User: A lone phenylalanine, in a loop rich in glycine and proline, marks a site on this DUF4280 domain-containing protein from Actinomycetes.

The target is: MPAVLTTGASIGCGHGGTVRLQPGQRTALVAGAAVLARGDLEGKPITNCGQTGPGFVPCTLVASVTGGASVTLRVGGRPALLATVTGLTNGNPPGVLTVLDPGQTSLSAT

The starting 93-residue minibinder is: DSGNLYVLHPVVPEENVKDVIKILKKHGVKYNVYGDHVVVVSLYDKELMKKVAREVLDFIKKYAPDGYLFLNVKDENGNLTVYTLDEIPEFLQ

This is the structural model for those sequences.
């Protein structure tokens, strides 16, 4: 079972950038870090994307989340996000979201 | 104008992608599809991008209310301005 994602996670854009995580709720915690839920990644800033140069647009925002929402675990009325999360950025070409570190491994879900 | 890169980035449910593509084909612009829900249009023509973005925004508001839209504007110096769905009308002025 994939790990549940928290604000302690590290999520990359595929071009060296990372997503700046912020909680959408603060009551469900794992090891003091808020659980991320569906809707928490969209629109979040990405920093340090290395996709620069003529014709390229660096990743600066999460554009979509395409998978990795739990079917069994909800927090604040929304599905929790799992280490299987995938999505795309607003870069050109778009970056592909990659979980580099889920931040905790004690809570997993489907 | 003339040196800016305009990248429109609709994100819509899978069932709406074909309708977005129909809008793009009407304007004769090239596009790429990523996954089954993201359509990307890159243009250097501001006025053409305004026409395309207007129609895509109107489509999303009417038929794909769970959809989303980014417009990235990169100037000749590499400075980036990002318009989210609610900010697109400001670009269309």
């Amino acid at each position: 079972m994939p790990a549940v994602l928290t604000t302690g996670a590290s999520i990359g854009c595929g071009h060296g950038g990372t997503v700046r995580l912020q909680p959408g709720q603060r009551t469900a915690l794992v090891a003091g870090a808020a659980v991320l839920a569906r809707g928490d990644l969209e629109g979040k800033p990405i920093t340090n994307c290395g996709q620069t140069g003529p014709g390229f647009v660096p990743c600066t925002l999460v554009a979509s989340v395409t998978g990795g929402a739990s079917v069994t675990l909800r927090v604040g009325g929304r599905p929790a996000l799992l280490a299987t999360v995938t999505g795309l950025t607003n870069g050109n070409p778009p970056g592909v979201l990659t979980v580099l570190d889920p931040g905790q491994t004690s809570l997993s879900a489907t | 104008d003339s040196g800016n890169l305009y990248v429109l980035h609709p994100v819509v449910p899978e069932e709406n992608v074909k309708d977005v593509i129909k809008i793009l084909k009407k304007h004769g612009v090239k596009y790429n599809v990523y996954g089954d829900h993201v359509v990307v249009v890159s243009l250097y023509d501001k006025e053409l991008m305004k026409k395309v973005a207007r129609e895509v925004l109107d489509f999303i508001k009417k038929y794909a209310p769970d959809g989303y839209l980014f417009l990235n504007v990169k100037d000749e110096n590499g400075n980036l301005t990002v318009y989210t769905l609610d900010e697109i009308p400001e670009f269309l002025q």

How do they meet?

Expert: The binder lays its strands across the target's loops and strands. Every structure and binding outcome here is computed, not measured. I prefix target residues with "target"; all others are the binder's. Each design is compared with the parent sequence, the best so far.

User: Which direction does binding move with S42D and L80Y?

Expert: Downward, by prediction. On strand 3, D42 loses serine's hydrogen bond to target N92. On strand 5, Y80 leaves target T60 but keeps target V57, reaches target P58 and bonds to the backbone of target F56. Neither replacement can be blamed alone.

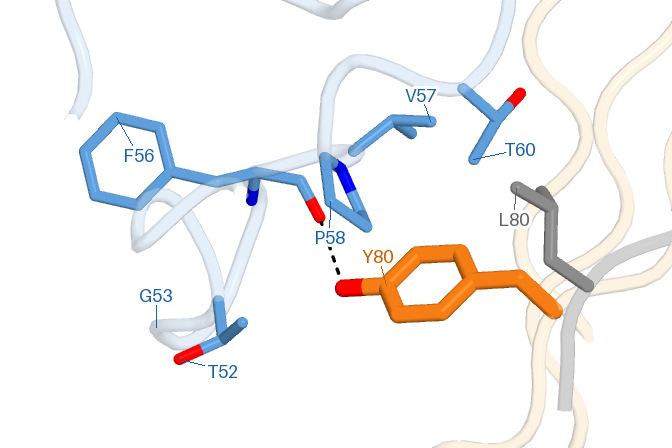
L80Y beside target F56, V57 and P58, with the old side chain gray, the new orange and target residues blue. Throughout, dashed lines are the polar contacts of just the one model drawn; some don't hold up in repeat predictions, and the text doesn't count them.

User: What is the net effect of K74I?

Expert: A large predicted loss. K74, on strand 4, hydrogen-bonds to the backbone of target G53 and F56. Isoleucine's side chain cannot donate such bonds, which may be why no reliable complex emerges.

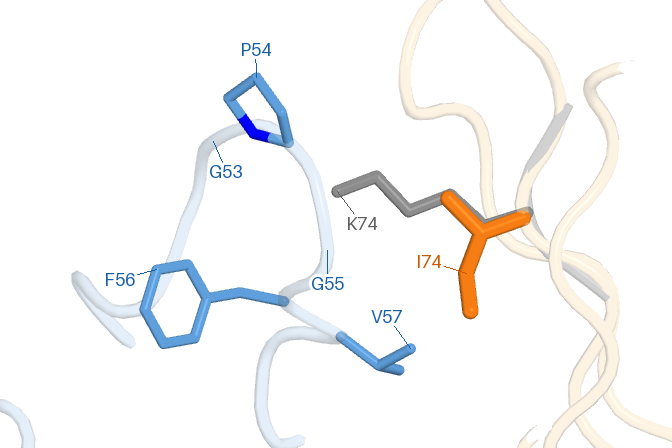
K74I laid onto the parent's pose, near target G53 and F56.

User: How do H37N and N72T alter the interaction?

Expert: The modelled interaction is diminished. On strand 3, N37 loses histidine's hydrogen bond to target S64 and contact with target T66. On strand 4, T72 still touches target V57 but drops asparagine's bonds to target N90. Either loss could matter.

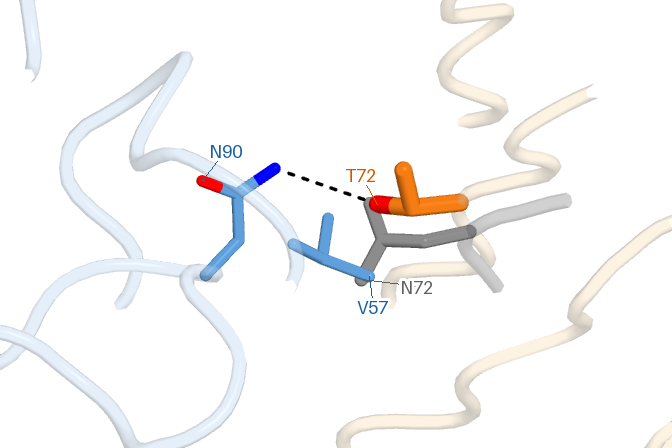
N72T with target V57 and N90.

User: Does V7Y strengthen or weaken the complex?

Expert: It greatly weakens the predicted complex. V7, on strand 1, rests against target N92, whereas the variant cannot be placed with confidence. The ring may be too bulky for that space.

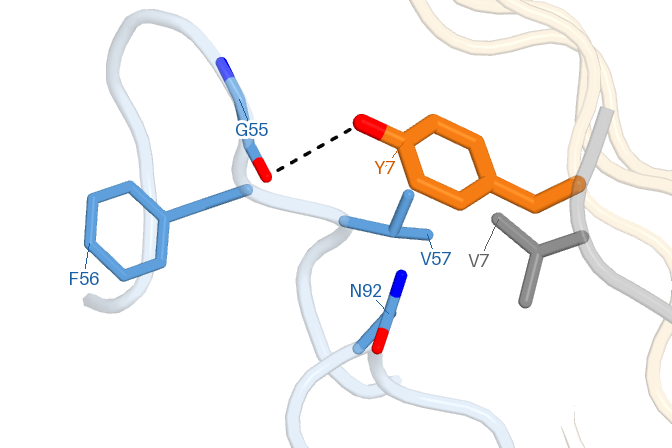
V7Y near target G55, F56, V57 and N92.

User: Does L80K show enhanced affinity over the parent sequence?

Expert: No, expected affinity falls steeply. Leucine lies against target V57 and T60; with lysine, the binding arrangement is uncertain. A charge probably sits poorly against this partly nonpolar patch.

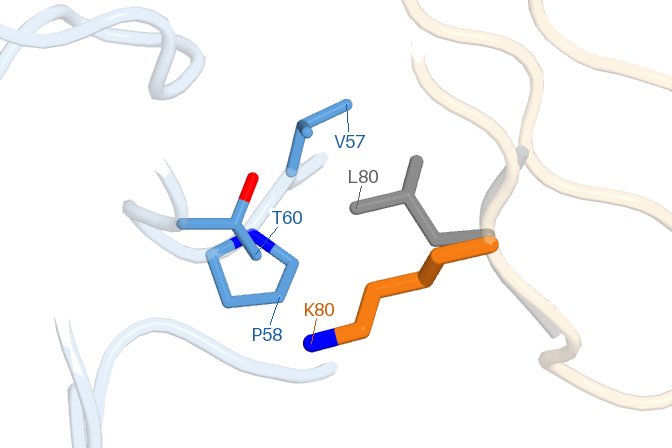
L80K laid onto the parent's pose, near target V57, P58 and T60.

User: Tell me plainly whether L5A helps or harms binding.

Expert: It harms predicted binding. L5 reaches from strand 1 to target G55, where the absent side chain leaves backbone open to packing. Alanine seems too short to hold that contact, and several others rearrange.

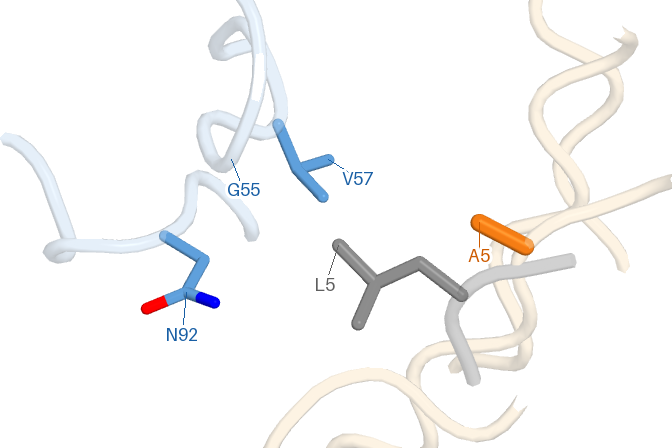
L5A with target G55, V57 and N92.

User: Which way does binding move with V7G?

Expert: Sharply downward in the prediction, with no dependable placement. Glycine removes the side chain touching target N92 and may loosen the strand. Since tyrosine also fares badly, the position appears to suit a medium-sized side chain.

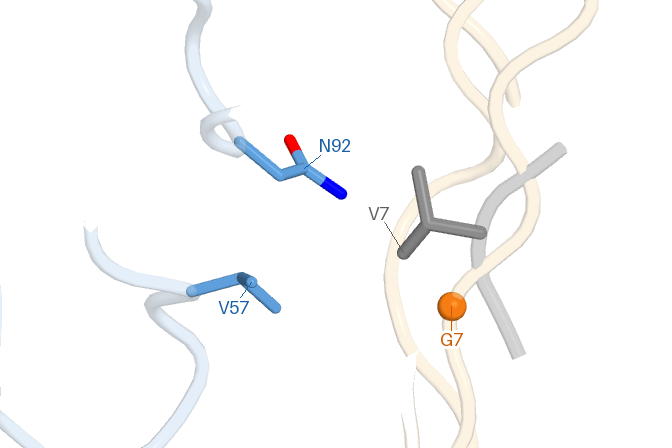
V7G with target V57 and N92.

User: What is the net effect of V38A?

Expert: A computed gain, so A38 joins the parent sequence. This strand 3 position largely withdraws from target L88, and neighboring H37 settles against that leucine, perhaps because alanine makes room. K74 also gains a backbone bond to target T52, while N72 loses a bond to target N90.

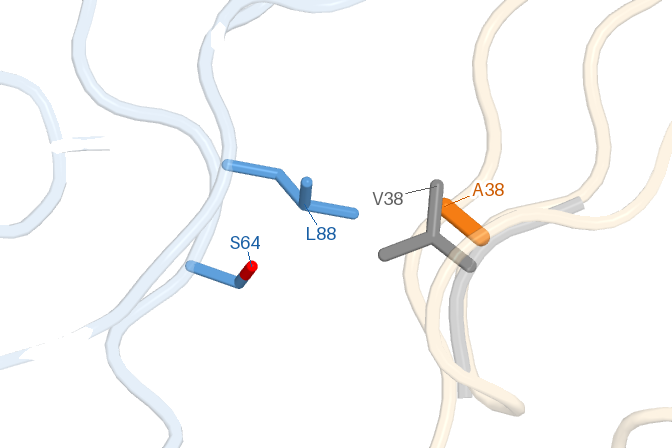
V38A beside target S64 and L88.

User: How does F70Y alter the interaction?

Expert: The predicted interaction is enhanced, and Y70 is carried forward. The strand 4 ring stays on target L61 and A63 but leaves target N90, with which N72 regains its bond. L80 gains contact with target T60, while S42 loses its bond to target N92. These mixed shifts do not clearly explain the gain.

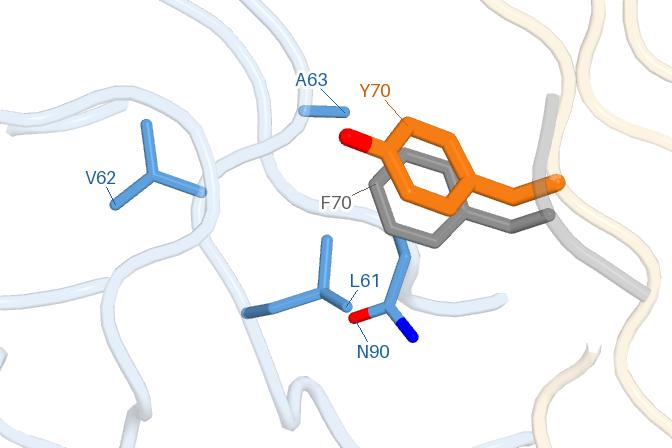
F70Y with target L61, A63 and N90.

User: Do H9S and V82Y strengthen or weaken the complex?

Expert: They weaken the modelled complex severely, leaving its geometry unresolved. In the parent, H9 on strand 1 touches target P94, and V82 on strand 5 grazes target T60, L61 and N90. Serine may forfeit packing against proline, or tyrosine may crowd its neighbors.

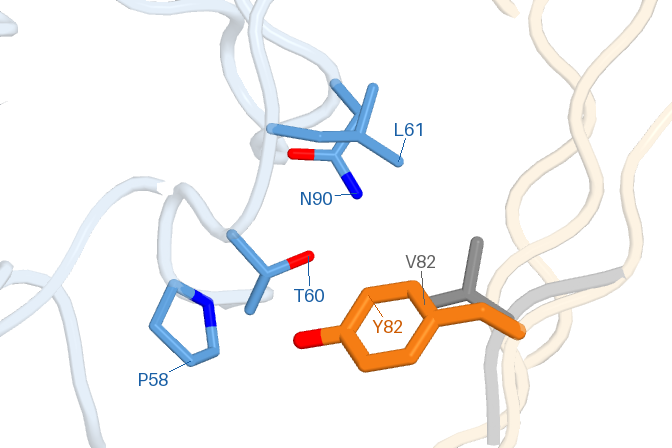
V82Y laid onto the parent's pose, near target T60, L61 and N90.

User: Does Y44T show enhanced affinity over the parent sequence?

Expert: No, predicted affinity is diminished. Y44, in a loop, only brushes target G55, and the smaller threonine makes no lasting contact. So faint a contact offers little explanation.

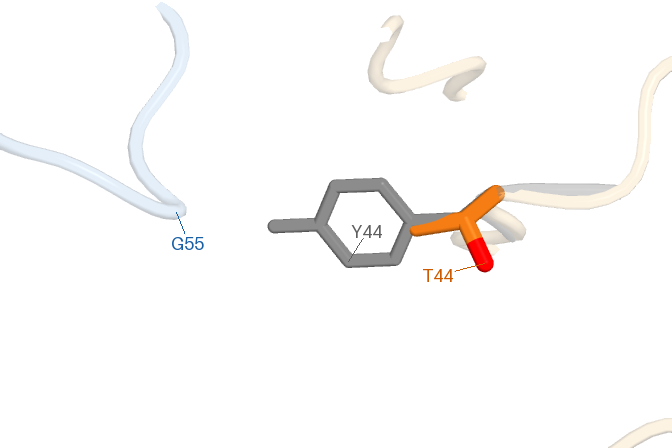
Y44T with target G55.

User: Plainly, does K74L help or harm?

Expert: It badly harms computed binding, and no convincing complex forms. Like isoleucine, leucine lacks the amino group that bonds to the backbone of target G53 and F56, suggesting that hydrocarbon alone is insufficient here.

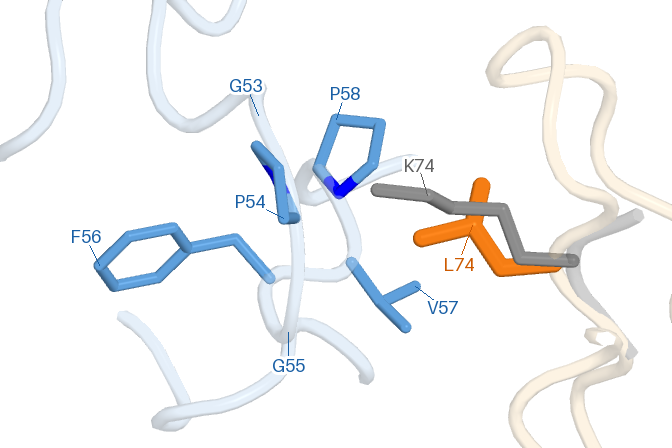
K74L laid onto the parent's pose, along target G53 through P58.

User: Which direction does binding move with Y70F and N72D?

Expert: Far downward, as modelled. F70 keeps contact with target L61 and A63 but undoes an earlier gain. D72 still bonds to target N90, though no longer to its backbone, plausibly because aspartate lacks asparagine's donor group. H9 also leaves target P94. The replacements' shares cannot be separated.

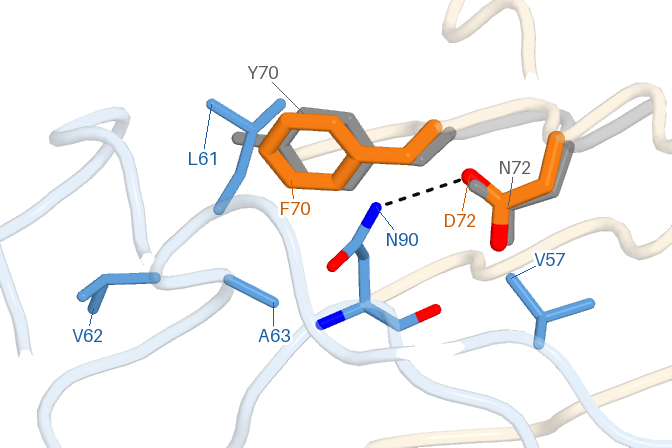
Y70F and N72D with target V57, L61, A63 and N90.

User: What is the net effect of Y70L and V82I?

Expert: A net loss in predicted binding. L70 keeps target A63 but trades target L61 for target N90, while I82 picks up target L61. H37 loses its bond to target S64. The two aliphatic side chains may be an imperfect substitute for a broad ring.

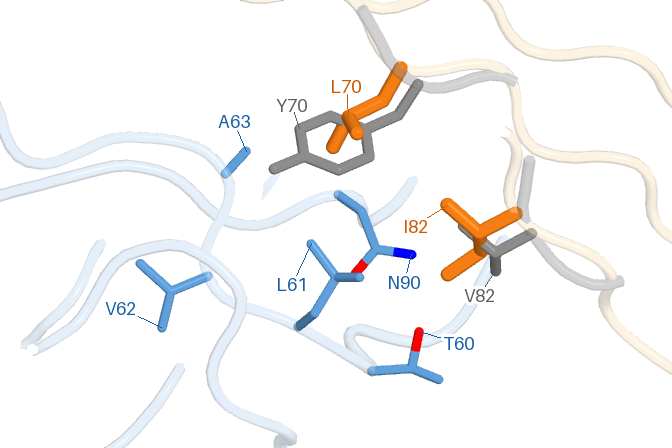
Y70L and V82I with target L61, A63 and N90.

User: State how V39I alters the interaction.

Expert: The computed interaction is greatly diminished. Neither side chain at this strand 3 position steadily touches the target. V40 even gains contact with target P94, and S42 a bond to target N92, so the contacts leave this result unexplained.

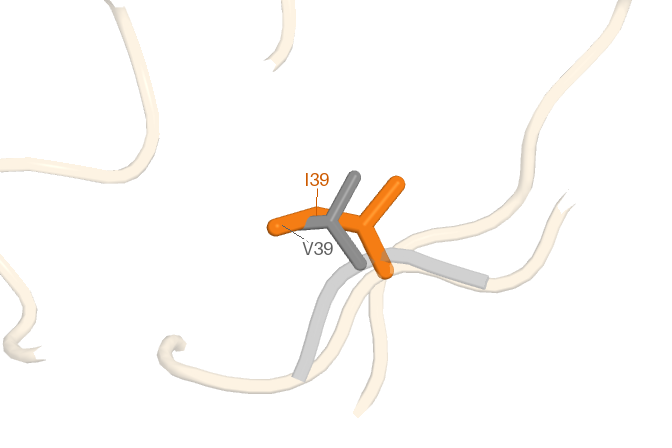
V39I, with no target residue close enough to draw.

User: Does Y70R strengthen or weaken the complex?

Expert: It is expected to weaken it greatly, and the binder finds no trustworthy position. Tyrosine covers target L61 and A63, a nonpolar surface probably ill suited to flexible, charged arginine.

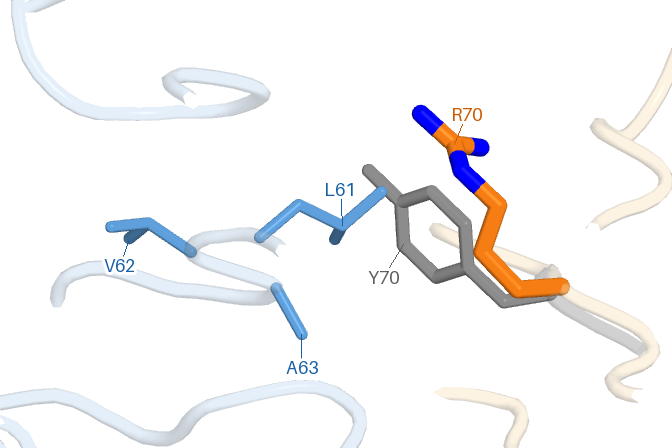
Y70R laid onto the parent's pose, near target L61, V62 and A63.

User: Do L80M and V82A enhance affinity over the parent sequence?

Expert: No, modelled affinity drops sharply, and the docking becomes uncertain. L80 had rested on target V57 and T60, with V82 skimming the surface nearby. Flexible methionine and small alanine may together loosen strand 5's packing.

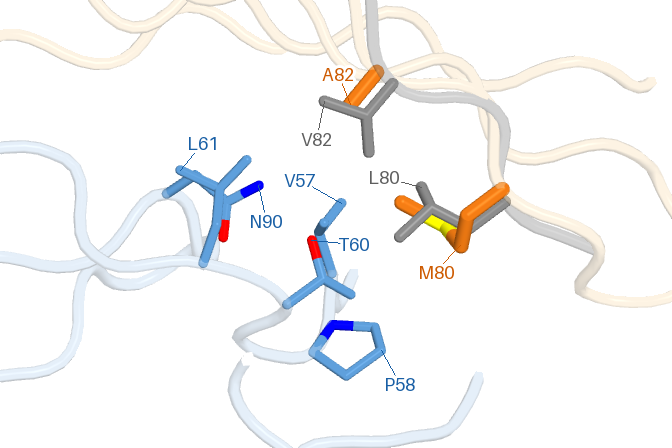
L80M and V82A with target V57, T60 and L61.

User: Tell me plainly whether Y68K and N72T help or harm.

Expert: They help predicted binding, and both are kept. On strand 4, K68 gives up tyrosine's marginal contact with target A63; T72 retains target V57 but loses the bonds to target N90. Elsewhere, L80 leaves target V57 and T60, while L5 gains target V57, V11 gains target S64, and H9 bonds to the backbone of target T89. Threonine's preference for strands may contribute, but N72T also appears in the poorer design with H37N, so neither replacement earns sole credit.

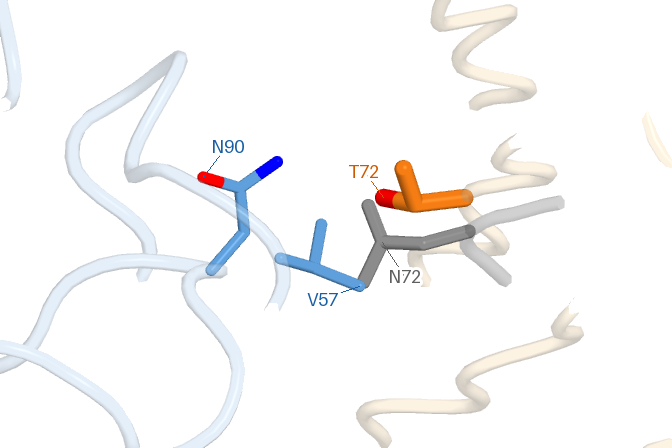
N72T beside target V57 and N90.

User: Which design is best overall?

Expert: The one carrying V38A, Y68K, F70Y and N72T. Its predicted binding is far better than the start's, with a confidently modelled interface.

Its sequence is: DSGNLYVLHPVVPEENVKDVIKILKKHGVKYNVYGDHAVVVSLYDKELMKKVAREVLDFIKKYAPDGKLYLTVKDENGNLTVYTLDEIPEFLQ

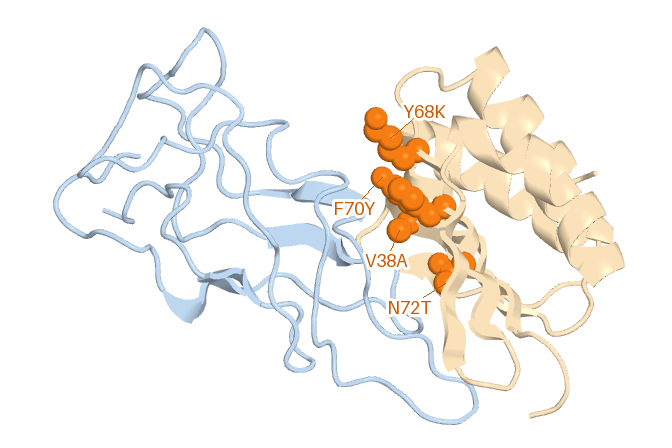
The whole final complex, target pale blue and binder pale orange, with side chains that differ from the start as orange spheres.

User: What does this target want from a binder?

Expert: The predictions favor lysine at 74, donating hydrogen bonds to the backbone of target G53 and F56, and an aromatic ring at 70, preferably tyrosine, over target L61 and A63. Around target G55, V57 and P58, they favor aliphatic packing from L5, V7 and L80. H37 bonds to target S64 and covers target T66 and L88, with small alanine preferred beside it at 38. H9, Y34 and V40 meet target P94. Threonine suits position 72 against target V57, at least alongside K68.

They disfavor leucine or isoleucine at 74, positive charge at 70 or 80, glycine or tyrosine at 7, and trimming L5. Even positions with little or no target contact need care, as V39I and Y44T both lower predicted binding.